Nanobody variants against an Agathobaculum DUF5655 protein

The site on this target, a DUF5655 domain-containing protein from Agathobaculum, posed a problem of mixed chemistry. Two helices and a short connecting loop placed nonpolar side chains among acidic and basic ones, so a binder had to cover greasy surface without burying charges unpaired. All structures and outcomes described here were computed rather than measured.

Target sequence: MPDFTNIDAMQFFDCRPRELALYQDFERKVCAACPDTHIRVQKTQITFANRHGFAFVSLPRRKVQQPTIVVSFGLSYRVDSPRIWVATEPYPNRWTHHMLVSDETQLDDELMGWIKEAAAFAAAK

Starting nanobody (VHH): DVQLVESGGGLVQAGGSLRLSCAASGFTDNDMAMYWGRQAPGKGREWVSGITWDGYSIAYASSVKGRFTISRDNAKNTLYLQMNNLKPEDTALYYCARFGGRPRRWLYWGQGTQVTVSS

Predicted starting complex, target first:
């Protein structure tokens, strides 16, 4: 459910209304798919959590051609998809995936499927 | 010293249109994005639309895309929201917002203007 605790999100996306809109669509879809989600806006990322953080939104660290947000999520395996920009394994069987989102159509059922898996993985920890 | 004053709200039947205005004054920098937000009774405040100072970057919440149009007139320091095909779900207190200049980037907003859409 979007609400004006989005003051923190507005500040996070200061002067980036398109990135804010992408984030709002992502937030709405995650909250619909994962009803027990708590959201924290931090200095460099926005964290979606149940018992643990399972998905994250941040801004690209390098210049991009168009307004873009970075969606990140943790799974016990590596997703093999061209949509994954970077994947790292900081611990055995714990993969952090990073995906660039610049268009609302990328917030699709495939992504929401990965997010639901990430939420289940985080909840089982 | 800084002030945001919204106007143009009112009672309108579903399917109707309203145009909101927000007059800004007292800000020392004028290159900040401006935003519309709204708060329905018993609900949290939600973001509606935003526009950059130069007007080239514009975004809308999915619930209002295609129906609402944000614009700004920098010569008049005024922000606008054209609302078409209004629905009862659009009933809310509408307010404009922007961040202040340095060193403190506080979010400032006005008192709001009430929009009521009857079925």
């Amino acid at each position: 459910m979007p609400d004006f605790t989005n003051i923190d999100a507005m500040q996070f996306f200061d002067c980036r209304p398109r990135e804010l809109a992408l984030y709002q669509d992502f937030e709405r879809k995650v909250c619909a798919a994962c009803p027990d989600t708590h959201i924290r806006v931090q200095k460099t990322q926005i964290t979606f959590a149940n018992r643990h953080g399972f998905a994250f939104v941040s801004l690209p660290r390098r210049k991009v051609q168009q307004p873009t947000i970075v969606v990140s999520f943790g799974l016990s395996y590596r997703v093999d998809s061209p949509r994954i920009w970077v994947a790292t394994e900081p611990y055995p069987n714990r993969w952090t995936h990073h995906m660039l989102v610049s268009d609302e159509t990328q917030l699709d059922d495939e992504l929401m499927g990965w997010i639901k898996e990430a939420a289940a993985f985080a909840a089982a920890k | 010293d800084v002030q945001l004053v919204e106007s143009g709200g009112g009672l309108v039947q579903a399917g109707g249109s309203l145009r909101l205005s927000c007059a800004a004054s007292g800000f020392t920098d004028n290159d900040m994005a401006m935003y519309w937000g709204r708060q329905a009774p018993g609900k949290g405040r939600e973001w509606v639309s935003g526009i950059t100072w130069d007007g080239y970057s514009i975004a809308y919440a999915s619930s209002v895309k295609g129906r609402f149009t944000i614009s700004r007139d920098n010569a008049k320091n005024t922000l606008y929201l054209q609302m078409n095909n209004l629905k009862p779900e659009d009933t809310a207190l509408y307010y404009c917002a922007r961040f202040g200049g340095r060193p403190r980037r506080w979010l400032y907003w006005g008192q709001g203007t009430q929009v009521t859409v009857s079925s």

Numbering runs sequentially along each chain, with no antibody scheme applied. In the starting model, the binder's CDR1 lay against target Met10 and Cys15, CDR2 against Pro17 and Arg18, and CDR3 along the stretch from Ile7 to Asp14, with framework residues extending the interface. Each step made one or more swaps in the template, meaning the best design so far, and was compared with it.

Step 1. Tyr35Phe removed the hydroxyl from a CDR1 residue that rested on target Met10 and hydrogen-bonded to the Cys15 backbone. The variant underperformed in silico and was dropped. It could not be placed reliably on the target, so the hydroxyl may have helped seat the binder against the loop.

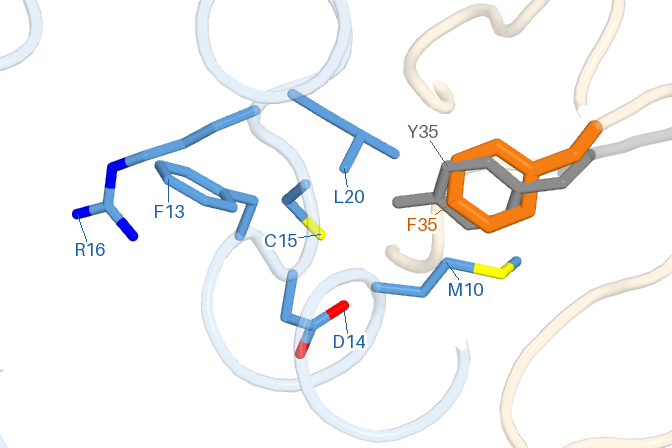
Tyr35Phe is shown near target Met10, Asp14 and Cys15, with the old side chain gray, the new one orange and target residues blue. Only one of the repeated predictions is pictured each time, with dashes for its possible hydrogen bonds; a bond that most other predictions lack is treated as absent in the text.

Step 2. Tyr56Gly/Ser57Arg changed neighbors in CDR2, where Tyr56 had no consistent target contact and Ser57 grazed target Pro17 and Arg18. The pair was far inferior by the score and was discarded. No dependable binding geometry emerged. Repulsion from target Arg18 or a loop loosened by glycine could have been responsible, but the effects were not separated.

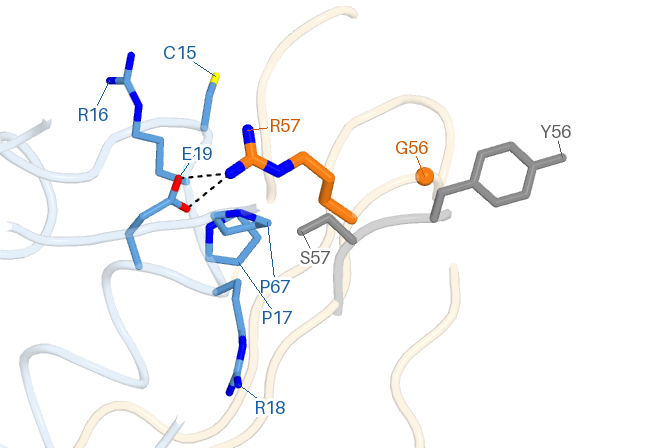
Tyr56Gly/Ser57Arg is shown beside target Arg16, Pro17, Arg18 and Glu19.

Step 3. Ser57Asn put an amide in place of the same serine at the edge of target Pro17 and Arg18. This design outperformed the template in silico and replaced it. Asn57 lay against target Arg16 and Pro17 and hydrogen-bonded to Glu19 and the Arg18 backbone. Those bonds at the start of a helix probably outweighed the accompanying losses: binder Tyr35's bond to target Cys15 and binder Trp47's contact with target Met10.

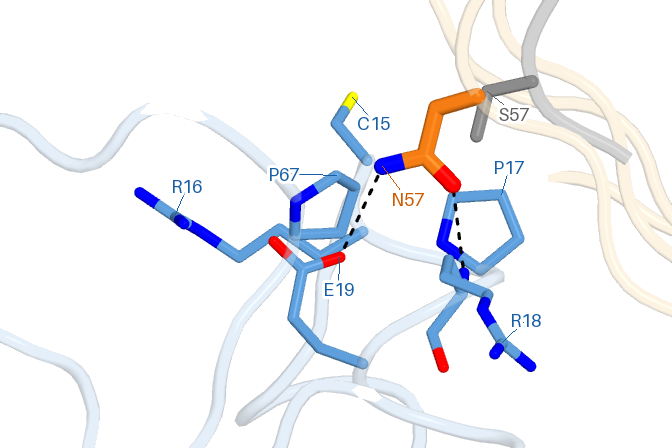
Ser57Asn is shown with target Arg16, Pro17, Arg18 and Glu19.

Step 4. Ala33Glu/Tyr35Lys introduced charges into CDR1, where Ala33 brushed target Cys15 and Tyr35 leaned on target Met10. The result was expected to be a much weaker binder and was not kept. Its placement on the target was uncertain. Burying charges against a largely nonpolar patch was a plausible cost, though this step could not apportion it between the swaps.

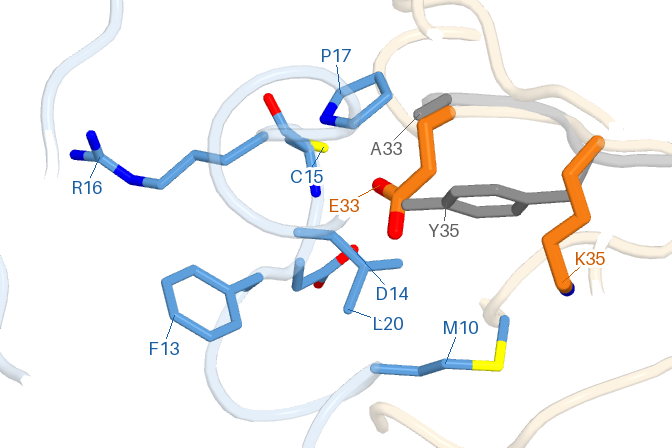
Ala33Glu/Tyr35Lys is laid onto the earlier design's pose, near target Met10, Cys15 and Pro17.

Step 5. Ala59Ile enlarged a CDR2 side chain that sat against target Pro17 and Arg18. By the score it was far inferior, and alanine stayed. With no trustworthy model of the complex, the likeliest inference was that a branched side chain overfilled a space suited to a methyl group.

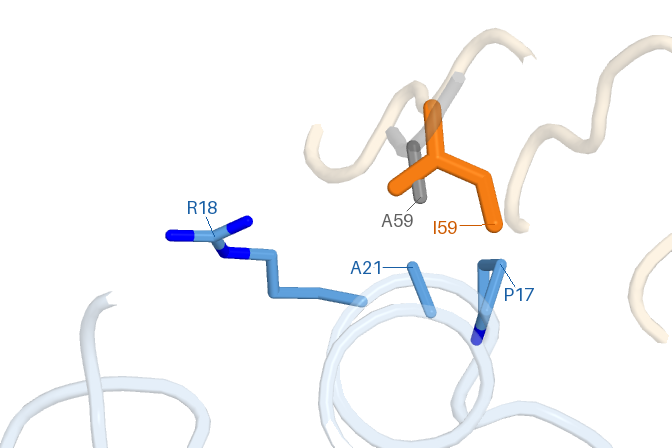
Ala59Ile is shown beside target Pro17, Arg18 and Ala21.

Step 6. Arg104Lys exchanged basic residues at a CDR3 position that made no lasting contact with the target. The variant performed about the same in silico, so the template stood. Lysine found no partner either, consistent with a conservative swap outside the interface.

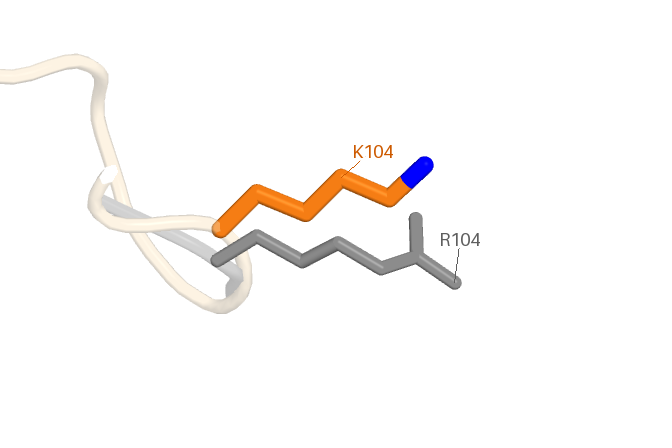
Arg104Lys is shown with no target residue close enough to draw.

Step 7. Met32Tyr placed an aromatic ring in CDR1, where methionine had pressed against target Cys15. Expected to be a stronger binder, this variant became the template. Tyr32 itself only skimmed Cys15, while binder Ala97 and Leu107 gained contact with target Phe4. The benefit may therefore have been indirect, through a shift in how the two proteins met.

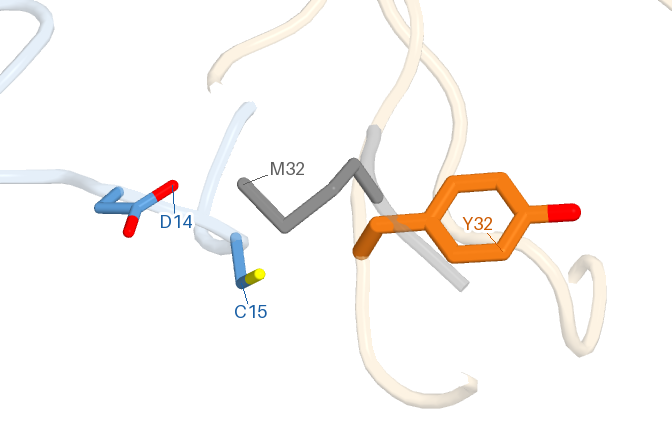
Met32Tyr is shown next to target Asp14 and Cys15.

Step 8. Ala33Leu added nonpolar bulk to a CDR1 residue in light contact with target Cys15 and Pro17. It underperformed heavily in silico and was set aside. No reliable bound arrangement was found, possibly because leucine could not fit so close to the target loop.

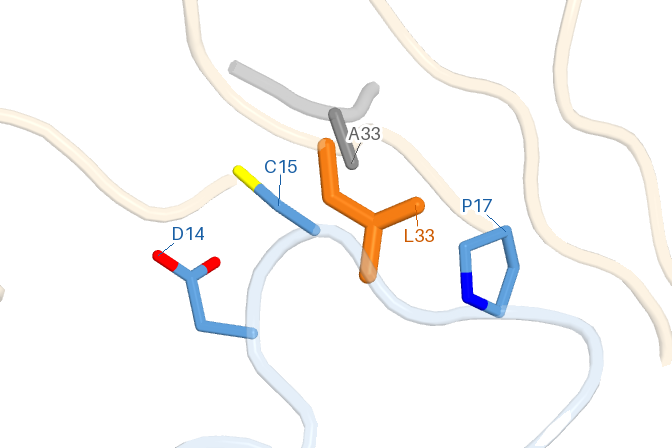
Ala33Leu is shown with target Asp14, Cys15 and Pro17.

Step 9. Thr52Asp put an acid in CDR2, where threonine lay against target Cys15 and Pro17. The variant was inferior by the score, and threonine was retained. Asp52 kept the Cys15 contact but lost Pro17, suggesting that threonine's methyl group suited the proline ring better than a carboxylate did.

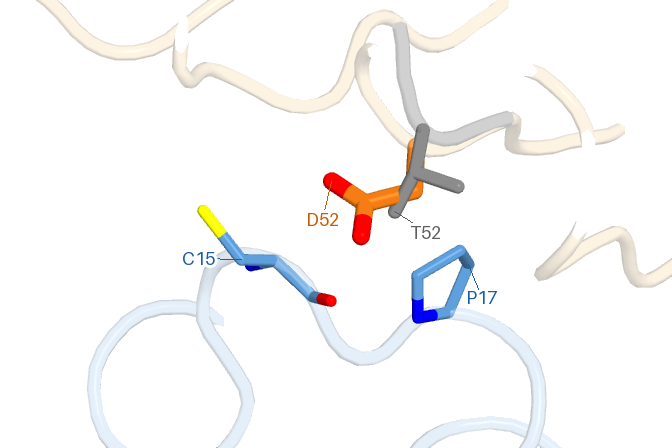
Thr52Asp is shown beside target Cys15 and Pro17.

Step 10. Tyr35Lys, this time alone, replaced the CDR1 ring that now touched target Phe4 and Met10. A much weaker binder was predicted, and the template was unchanged. The complex could not be modelled with confidence. Lysine probably sacrificed aromatic packing and brought a charge into nonpolar surroundings, which would explain a larger penalty than phenylalanine had incurred.

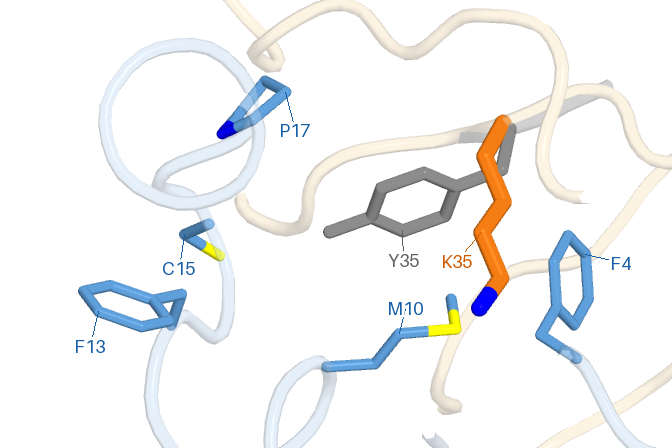
Tyr35Lys is laid onto the earlier design's pose, near target Phe4, Met10 and Cys15.

Step 11. Asn57Trp replaced the CDR2 amide that contacted target Arg16 through Arg18 and hydrogen-bonded to Glu19 and the Arg18 backbone. It underperformed by a wide margin in silico and was dropped. Trp57 reached target Arg18 and Pro67 but made neither bond, and contacts shifted elsewhere. The large ring apparently could not compensate for losing asparagine's polar fit.

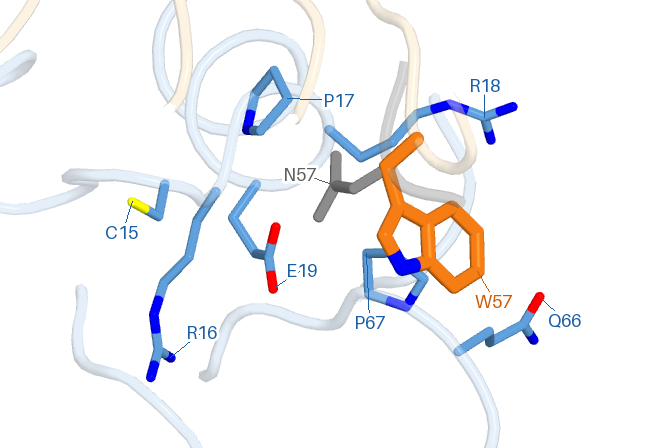
Asn57Trp is shown among target Pro17, Arg18, Glu19 and Pro67.

Step 12. Leu107Tyr altered a CDR3 residue nestled against target Phe4 and Ile7. The two designs were roughly level by the score, and leucine stayed. Tyr107 held no steady contact, and binder Tyr35 and Tyr95 lost target Phe4, although binder Trp47 gained target Leu20. These contacts did not readily explain the tie, but leucine's packing seemed dispensable.

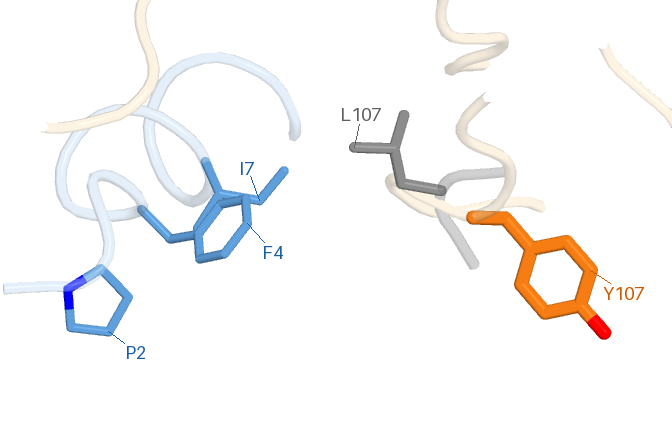
Leu107Tyr is shown near target Pro2, Phe4 and Ile7.

Step 13. Tyr32Phe took the hydroxyl off the CDR1 ring that skimmed target Cys15. The variant was expected to be a weaker binder and was not adopted. Phe32 lightly touched target Asp14 and Cys15, while binder Phe99 gained Asp14 and binder Tyr35 lost target Phe4. The hydroxyl appeared to matter, though no bond to the target showed why.

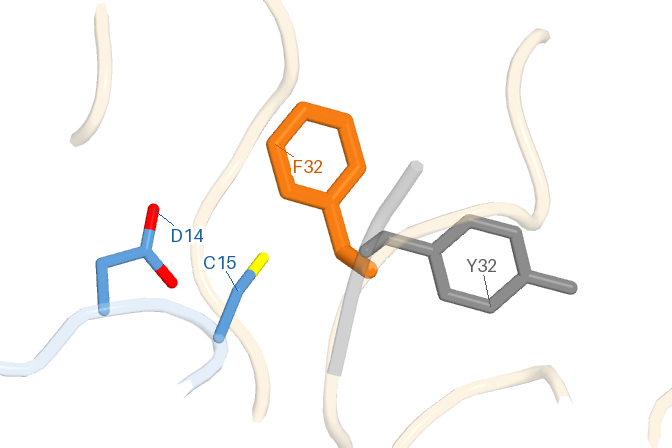
Tyr32Phe is shown beside target Asp14 and Cys15.

Step 14. Tyr56Ser/Arg102Gly shrank a residue in CDR2 and another in CDR3, neither in regular contact with the target. The pair proved superior by the score, and both swaps entered the template. The new residues also stayed clear of the target. However, binder Ala33 settled against target Cys15, and binder Tyr35 hydrogen-bonded to target Asp14 and the Cys15 backbone, while Tyr35 and Trp47 let go of target Phe4. Altered loop shape may have improved the seating, but neither swap could be credited alone.

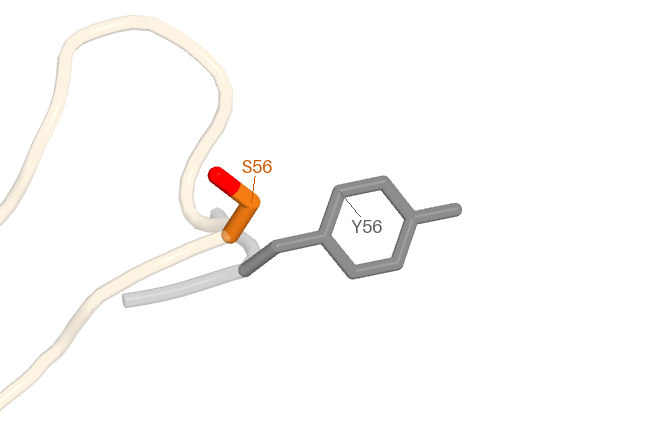
Tyr56Ser is shown with no target residue near enough to draw.

Step 15. Phe99His made a more polar ring of the CDR3 residue covering target Met10, Gln11 and Asp14. In silico it greatly underperformed the template, which was kept. His99 still met Gln11 and Asp14 and hydrogen-bonded to the latter, but it lost Met10, and binder Tyr35 lost its own bond to Asp14. The new bond was probably a poor trade for nonpolar coverage of the methionine.

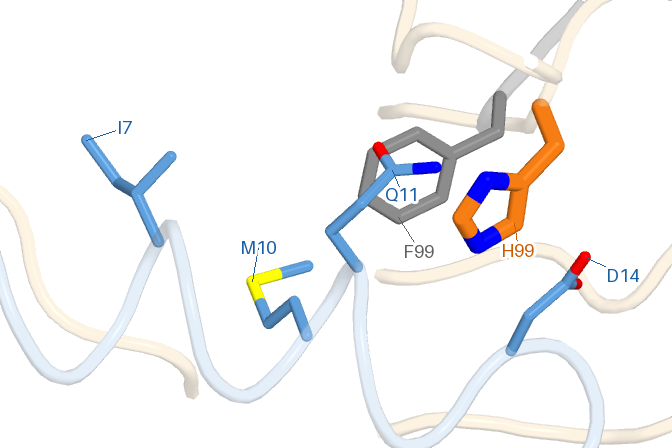
Phe99His is shown with target Ile7, Met10, Gln11 and Asp14.

Step 16. Tyr32Lys substituted a flexible, positive side chain for the CDR1 ring at the fringe of target Cys15. This was inferior by the score, so tyrosine remained. Lys32 only brushed target Asp14 and Cys15, forming no salt bridge, and binder Tyr35 lost its bond to Asp14. Since methionine and phenylalanine also trailed tyrosine, the ring and hydroxyl together may have supported CDR1's shape.

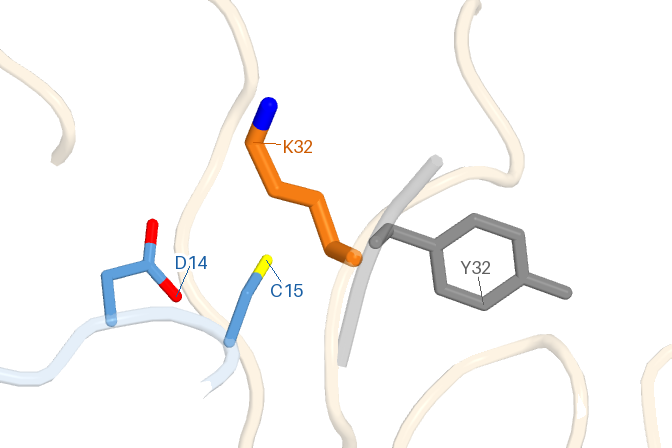
Tyr32Lys is shown next to target Asp14 and Cys15.

Step 17. Ala33Trp installed an indole where the CDR1 methyl group rested on target Cys15. The design was predicted to be a far weaker binder and was discarded. As with leucine, no convincing complex emerged, again suggesting too little room.

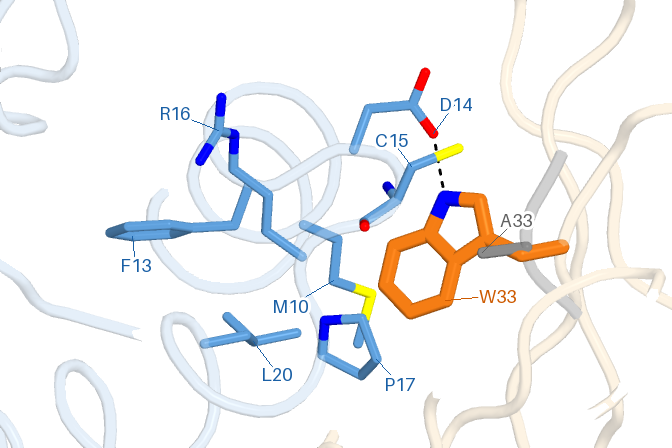
Ala33Trp is shown among target Met10, Asp14, Cys15 and Pro17.

The best design overall was the template from step 14, carrying Met32Tyr/Tyr56Ser/Ser57Asn/Arg102Gly. It far outperformed the starting nanobody in silico, and its interface was predicted with confidence.

Final sequence: DVQLVESGGGLVQAGGSLRLSCAASGFTDNDYAMYWGRQAPGKGREWVSGITWDGSNIAYASSVKGRFTISRDNAKNTLYLQMNNLKPEDTALYYCARFGGGPRRWLYWGQGTQVTVSS

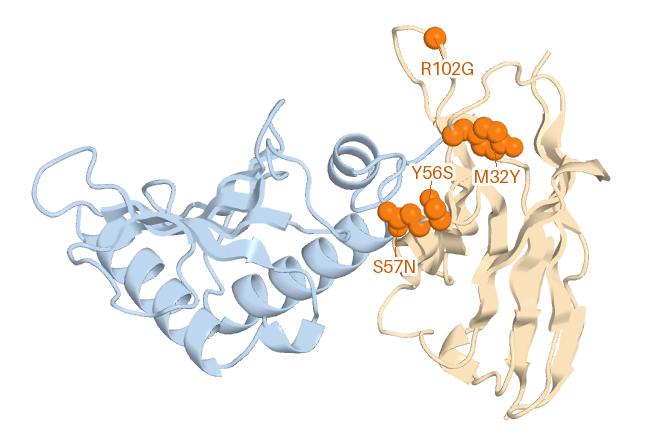
The whole final complex is shown with the target pale blue, the binder pale orange and the side chains that differ from the start as orange spheres.

The predictions favored a binder that covered target Met10 with aromatic rings and met the adjoining polar groups with uncharged hydrogen-bonding side chains. Binder Tyr35 did both, touching Met10 while bonding to target Asp14 and the Cys15 backbone. Position 99 did better with nonpolar phenylalanine than with histidine, and position 57 did best with asparagine, which bonded to target Glu19 and the Arg18 backbone. Close to target Cys15 and Pro17, the preference was for small, neutral binder residues: Ala33, Thr52 and Ala59. Tyrosine led at position 32, and Ser56 with Gly102 helped as a pair, in both cases with little or no direct contact.

Other binder residues completed the modelled interface but were never varied. Trp47 covered target Met10, Leu20, Ala21 and Gln24, Arg45 met target Phe4 and Thr5, and Arg105 and Lys65 formed salt bridges with target Asp14 and Glu104, respectively. Binder positions 104 and 107 tolerated the swaps tried. The predictions disfavored bulk at 33, 57 or 59, lysine at 32 or 35, aspartate at 52, and removal of the tyrosine hydroxyl at either 32 or 35.